# Editing a minibinder against a CinA family protein

A single tyrosine supplies the only aromatic ring in the site we are about to explore. It lies on a strand, in a patch that also takes in loops and helices bearing leucines, serines and a few charges. Our target is a CinA family protein from Agrococcus, and our starting design is a minibinder of 63 residues.

Here is the target, possibly one domain of the full protein: MPDFDEDLQERIARRVQEDGLSVGVAESLTGGLLTDALATSEGSGEWLRGGIVAYGTEVKRSLLAVDGPVISRECATQMADAARRLLGADVGLGITGVGGPDRQEGQPVGTVLIACATPDGSIAEEHAFDGDAPEIVDASVEHGMRVLLRALDGAQEVRHG

And here is the starting binder: MEDFEAPVVFKARNRKLGISIYILEDGKTYILIVYDKNGKLLDEVVFDDFDDAIDYFREVLNR

Predicted starting complex, target first:
Amino acid sequence: MPDFDEDLQERIARRVQEDGLSVGVAESLTGGLLTDALATSEGSGEWLRGGIVAYGTEVKRSLLAVDGPVISRECATQMADAARRLLGADVGLGITGVGGPDRQEGQPVGTVLIACATPDGSIAEEHAFDGDAPEIVDASVEHGMRVLLRALDGAQEVRHG
Amino acid sequence: MEDFEAPVVFKARNRKLGISIYILEDGKTYILIVYDKNGKLLDEVVFDDFDDAIDYFREVLNR
């Protein structure tokens, strides 16, 4: 069971509230669960604009302006940017990947790309999660929140290690 | 609540407005459906062009 406690969501909520930022989410494999996880925070109605789930390649191209492979850092970044535009949010969080049961674009099940776009720039991460489809989705949700928190902290402090 | 007669190609939840929005692809048309947070149907609009459905979605979210 991934660590789905409120400490992570509360840390995110505090940082977005301190900077007066709103958040929008664009999901694929996680089906809305990343947005739901963020929504558990008390007061999330103040900063969480909501979420978008885009299934399939053509929807990502047409709706989210994705212009390349959908299992890629570039797609996750474009999804994050689209969440900002479509939901009117300051910060966008995008997540795409192969949740199974079949591989996609030659990528194995468990390949997950997560990106966060802020007014100051964007970051993206690639993960290879183990397990069955529910386990991959749970890991994706947890790491989606961690990427969001890292992006809200700005540049990673190298002195903290 | 994803028991639709056509494939869902897009869904969104706007928490500030308390709504959920679905776009279904039905042949050459797009059906945009809006529910409140309790699942009550608020709107159902048919578009021939996906960009028009997106424009409507954005208008709903910016009310």

However plausible they look, all structures and binding effects here are computed, not measured. We compare each mutant with the template, meaning the best design so far.

## L61->H

With L61->H applied to the binder's helix, binding to the target is presumably reduced. A hydrophobic side chain gives way to a more polar ring, but neither design can be placed reliably on the target, so contacts cannot tell us why. The starting design remains our template.

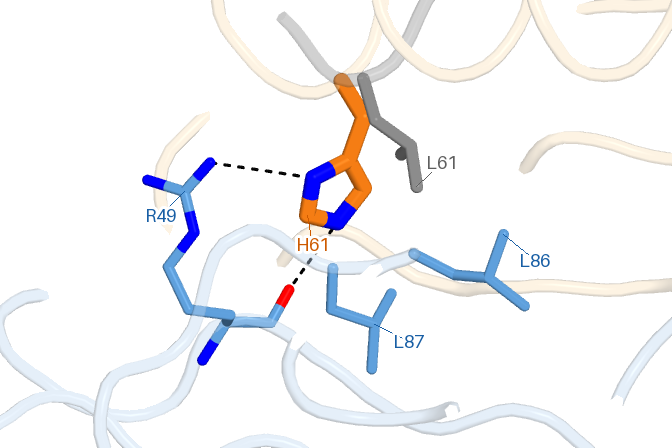
Binder edit L61->H, with the old side chain in gray, the new one in orange, and target residues R49, L86 and L87 in blue. These views use one predicted model apiece and draw its polar contacts as dashes; only those that persist from model to model count as bonds in the text.

## I54->V

I54->V leaves us with a far stronger predicted binder. The template has no dependable placement, whereas the mutant settles with V54, on its helix, against the target's L63. Valine is one carbon smaller than isoleucine and may fit more comfortably between the helices. This mutant becomes the template.

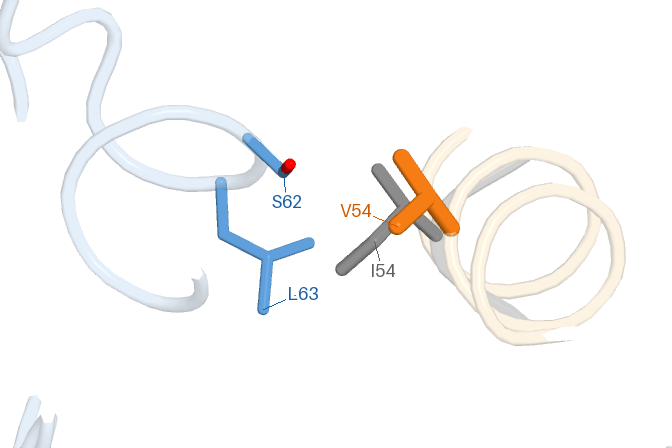
I54->V beside target S62 and L63, with the old binder laid onto the new pose.

## V9->A

Take mutant V9->A; predicted target binding is diminished. On the binder's strand, V9 makes a backbone hydrogen bond with target Y55, our tyrosine, and rests against target V59. With alanine, the binder's placement becomes uncertain. Perhaps a methyl group offers too little hydrophobic surface, and alanine also favors strands less. We keep valine.

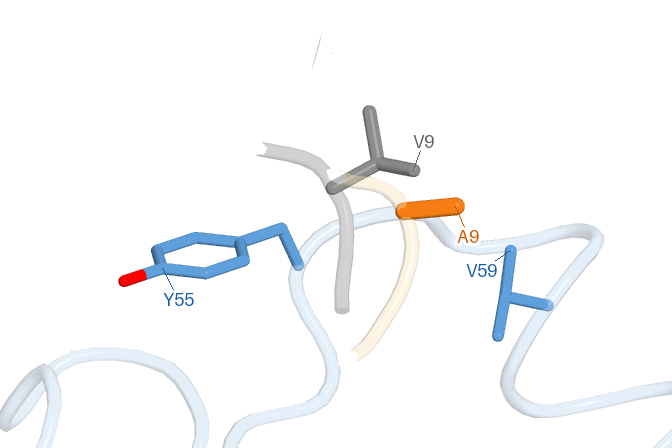
V9->A, shown with target Y55 and V59.

## F57->Y

With F57->Y applied, we expect reduced binding. Both rings reach from the binder's helix to target L63, so the contacts do not explain the difference. One possibility is that tyrosine's hydroxyl is costly to accommodate in hydrophobic surroundings. Phenylalanine stays.

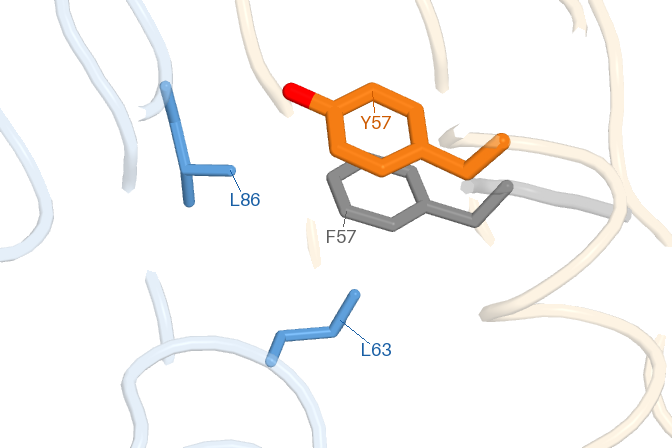
F57->Y alongside the target's L63 and L86.

## K11->H

K11->H makes for a weaker binder in the prediction. Either residue on this strand touches target V53 and hydrogen bonds with it, backbone to backbone. The mutant even gains a salt bridge from binder R13 to target D36. The contacts leave the loss unexplained, though a rigid ring may fit less well than flexible lysine, which we retain.

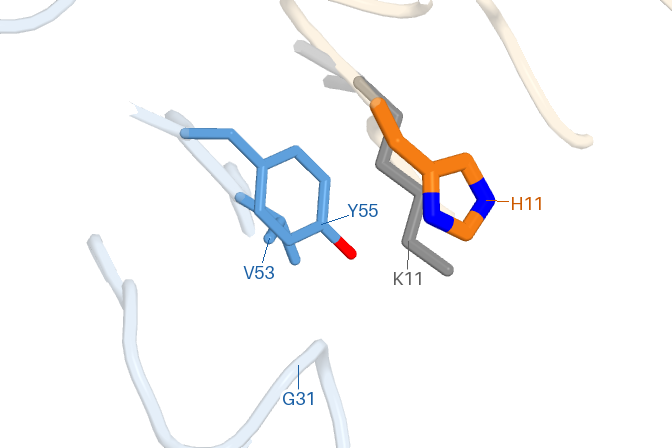
K11->H with target residues G31, V53 and Y55.

## R13->F

Now mutant R13->F; modelled binding is diminished. In the template, R13 on the binder's strand makes a backbone hydrogen bond with target G51. Phenylalanine keeps that bond, and also lies against target G50 and bonds to its backbone. Those additions do not account for a loss; possibly the bulky ring sits awkwardly here. The template is unchanged.

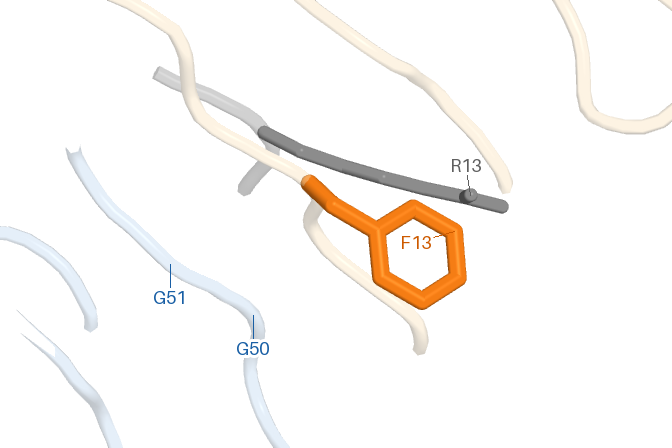
R13->F next to the target's G50 and G51.

## V9->Y

With V9->Y applied, binding is predicted to fall sharply. Valine's backbone bond to target Y55 and its contact with target V59 give way to a complex with no reliable arrangement. Since alanine also fares poorly, we might infer a size window, with tyrosine's ring too large for it. Valine stays.

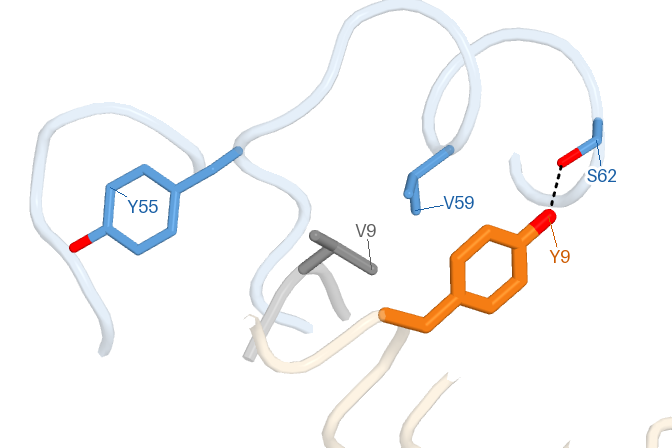
V9->Y, drawn with target Y55, V59 and S62.

## R13->T

R13->T leaves an about equally good binder, as computed. Threonine preserves the backbone bond to target G51, although binder K11 loses its side-chain contact with target V53. In this template, then, arginine's length and charge seem dispensable, perhaps because compact, branched threonine suits a strand well. With no clear gain, we stay with arginine.

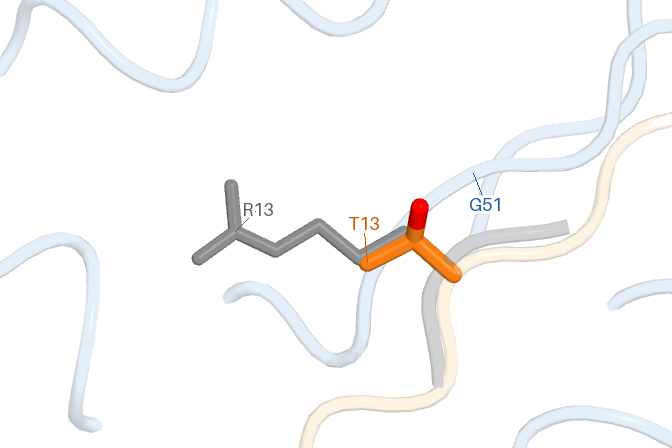
R13->T beside target G51.

## V9->I

Consider mutant V9->I; predicted target binding is enhanced. The partners are the same as before: the backbone of target Y55, and target V59. Isoleucine shares valine's strand-friendly branching, and its extra carbon may fill the space beside V59 better without the bulk of a ring. We carry I9 forward, together with V54.

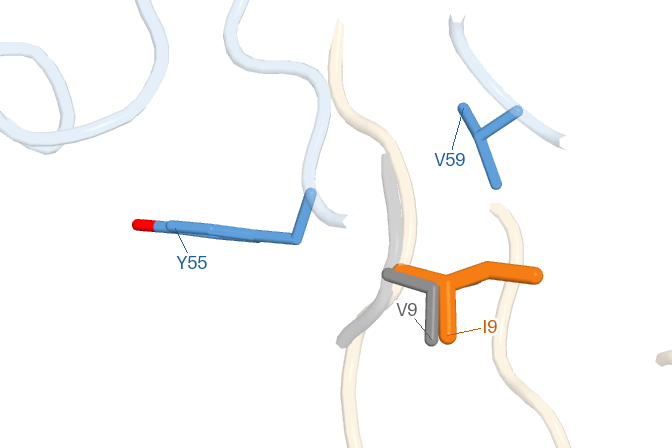
V9->I with the target's Y55 and V59.

## K11->F

With K11->F applied, binding is presumably much reduced. Phenylalanine retains both the backbone bond and the side-chain contact with target V53, so the contacts again offer no explanation. Taken with histidine, the result suggests that this position prefers a slender, flexible, charged chain to a ring. We keep lysine.

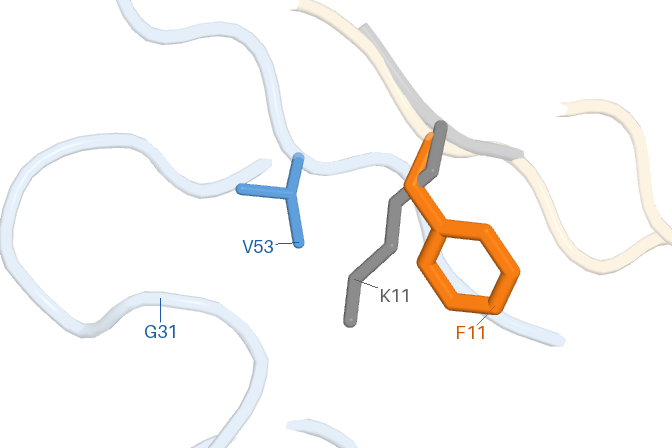
K11->F alongside target G31 and V53.

## R13->A

R13->A leaves a far weaker predicted binder. Arginine's backbone bond to target G51 disappears, alanine finds no lasting partner, and the binder sits differently on the target. How could a side chain cost us a backbone bond? Plausibly alanine supports the strand less well than arginine, threonine or phenylalanine, all of which keep that bond. Arginine remains.

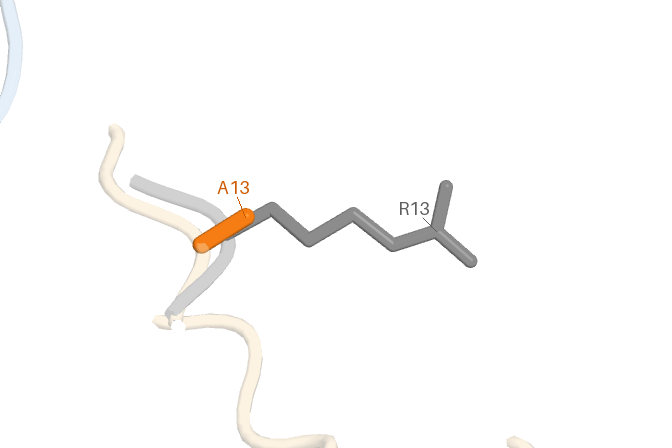
R13->A, with the old binder laid onto the new pose and no target residue near enough to draw.

## V54->I

Here is mutant V54->I; computed binding is diminished. This restores the original helix residue, now in a binder carrying I9. Valine touches target L63, while isoleucine touches target S62 as well. Elsewhere, binder K11 gains a hydrogen bond to the backbone of target G31, and binder R13 a salt bridge to target D36. Notice that more contacts need not mean a better fit. Both comparisons favor valine, possibly because isoleucine crowds the helices, and we keep it.

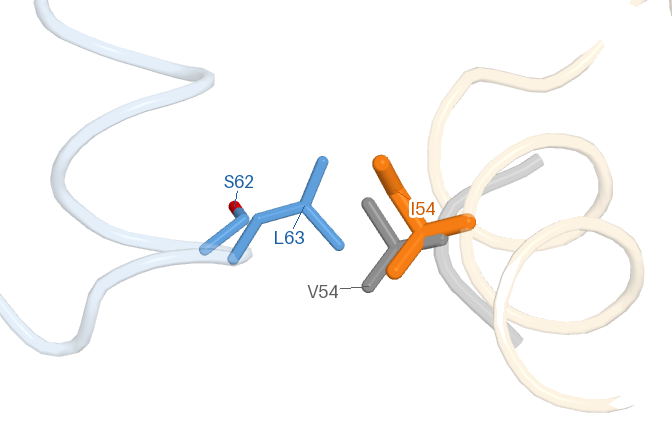
V54->I next to target S62 and L63.

## I9->R

With I9->R applied, we expect greatly reduced binding. Arginine keeps the backbone bond to target Y55 and the contact with target V59. Binder R13 gains the salt bridge to target D36, while binder K16 comes near target R49, another positive charge. That repulsion may contribute, as may setting a long, charged side chain against hydrophobic V59. Isoleucine stays.

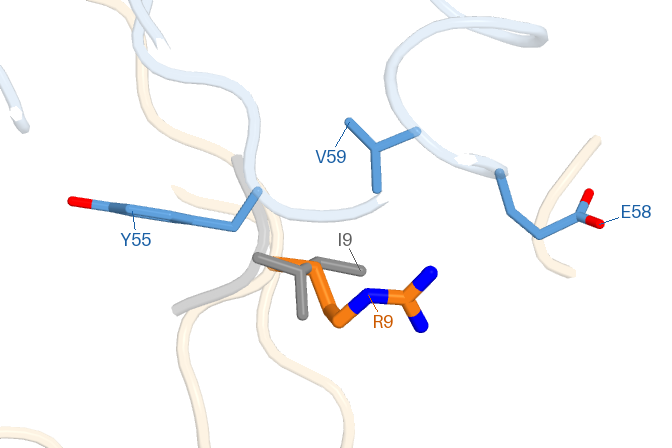
I9->R, shown with target Y55, E58 and V59.

## F10->V

F10->V gives us a far stronger binder in the prediction. From the binder's strand, phenylalanine contacts target I52, A54, V59 and L63; valine reaches only L63. But look at the neighbors. Binder K11 now hydrogen bonds to the backbone of target G31, binder A12 meets target I52, and binder R13 forms the salt bridge with target D36, although binder F50 loses touch with target E58. A reasonable inference is that the large ring props the surfaces apart, and valine lets the strand settle. This is our new template.

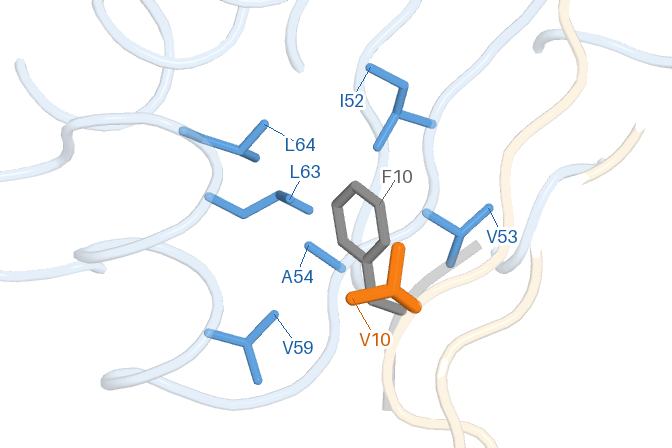
F10->V among target residues I52, V53, A54, V59, L63 and L64.

## F57->W

Turn to mutant F57->W; modelled binding is greatly diminished. Like phenylalanine in this template, tryptophan lies against target I52 and L63, but farther along the helix, binder L61 loses contact with target L86. The larger ring may push that end of the helix away. Tyrosine also adds bulk and also fares worse, which fits a tight space. We retain phenylalanine.

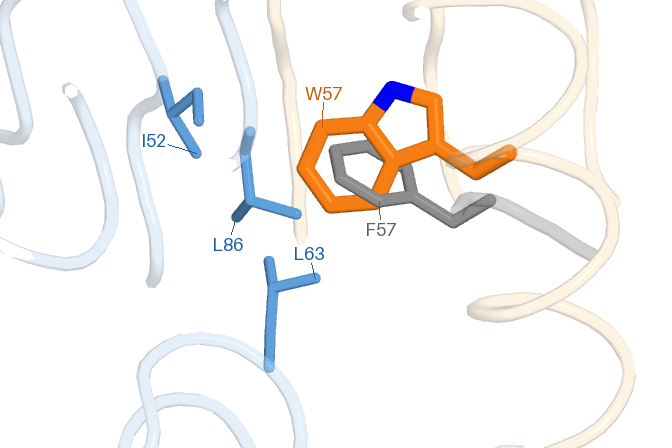
F57->W with the target's I52, L63 and L86.

## N14->T

With N14->T applied, binding is presumably reduced. Asparagine, at the end of the binder's strand, rests against target L87, whereas threonine only grazes target R49 and G50. In the adjoining loop, binder R15 stops leaning on target G50, and binder K16 leaves target R49. Separating those like charges should help, but the lost packing apparently matters more. Asparagine stays.

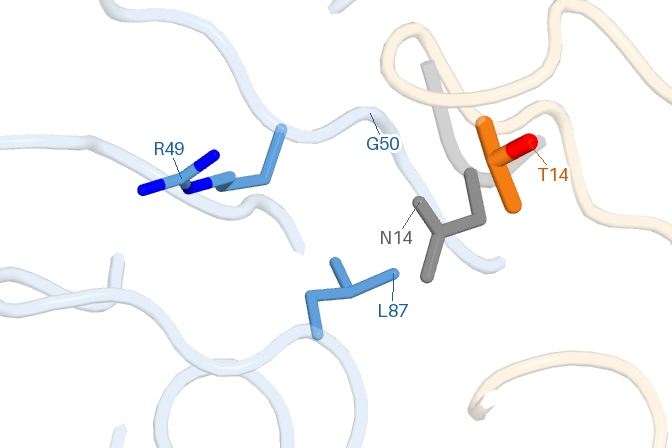
N14->T beside target R49, G50 and L87.

## What this target wants from a binder

Our best design carries V9->I, F10->V and I54->V. It is predicted to bind far better than the starting design, and its modelled interface is well defined.

Here is its sequence: MEDFEAPVIVKARNRKLGISIYILEDGKTYILIVYDKNGKLLDEVVFDDFDDAVDYFREVLNR

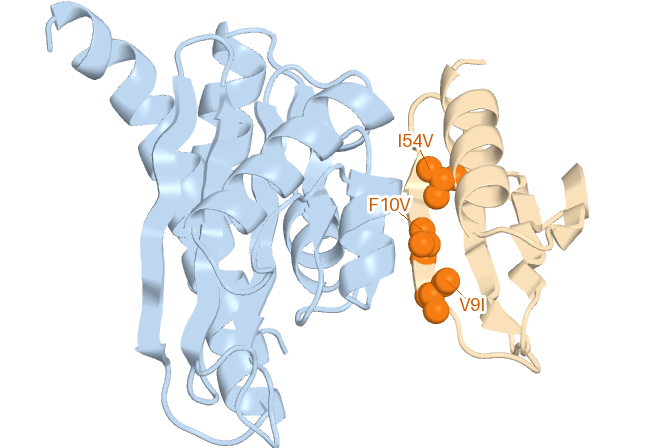
The whole final complex, with the target in pale blue, the binder in pale orange, and side chains that differ from the start as orange spheres.

The predictions favor a binder strand that pairs with the target's backbone: binder I9 with target Y55, binder K11 with target V53, and binder R13 with target G51. Along that strand, they favor a medium, branched hydrophobic side chain at position 9, a compact one at 10, lysine over a ring at 11, and asparagine over threonine at 14. Position 13 accepts arginine or threonine, though that comparison comes before the template gains its salt bridge to target D36. Binder R15, which no mutant tests, extends the backbone pairing to target R49.

The binder's helix covers the target's S62, L63 and L86. Here the predictions favor valine at binder position 54, phenylalanine at 57 and, on less secure evidence, leucine at 61.

What should we avoid in the binder? The predictions argue against alanine at 9 or 13, arginine at 9, the rings tried at 9, 10, 11 and 13, and added bulk at 54 or 57. Above all, they favor side chains sized to let strand and helix settle onto the target together, even when an individual residue touches less of it.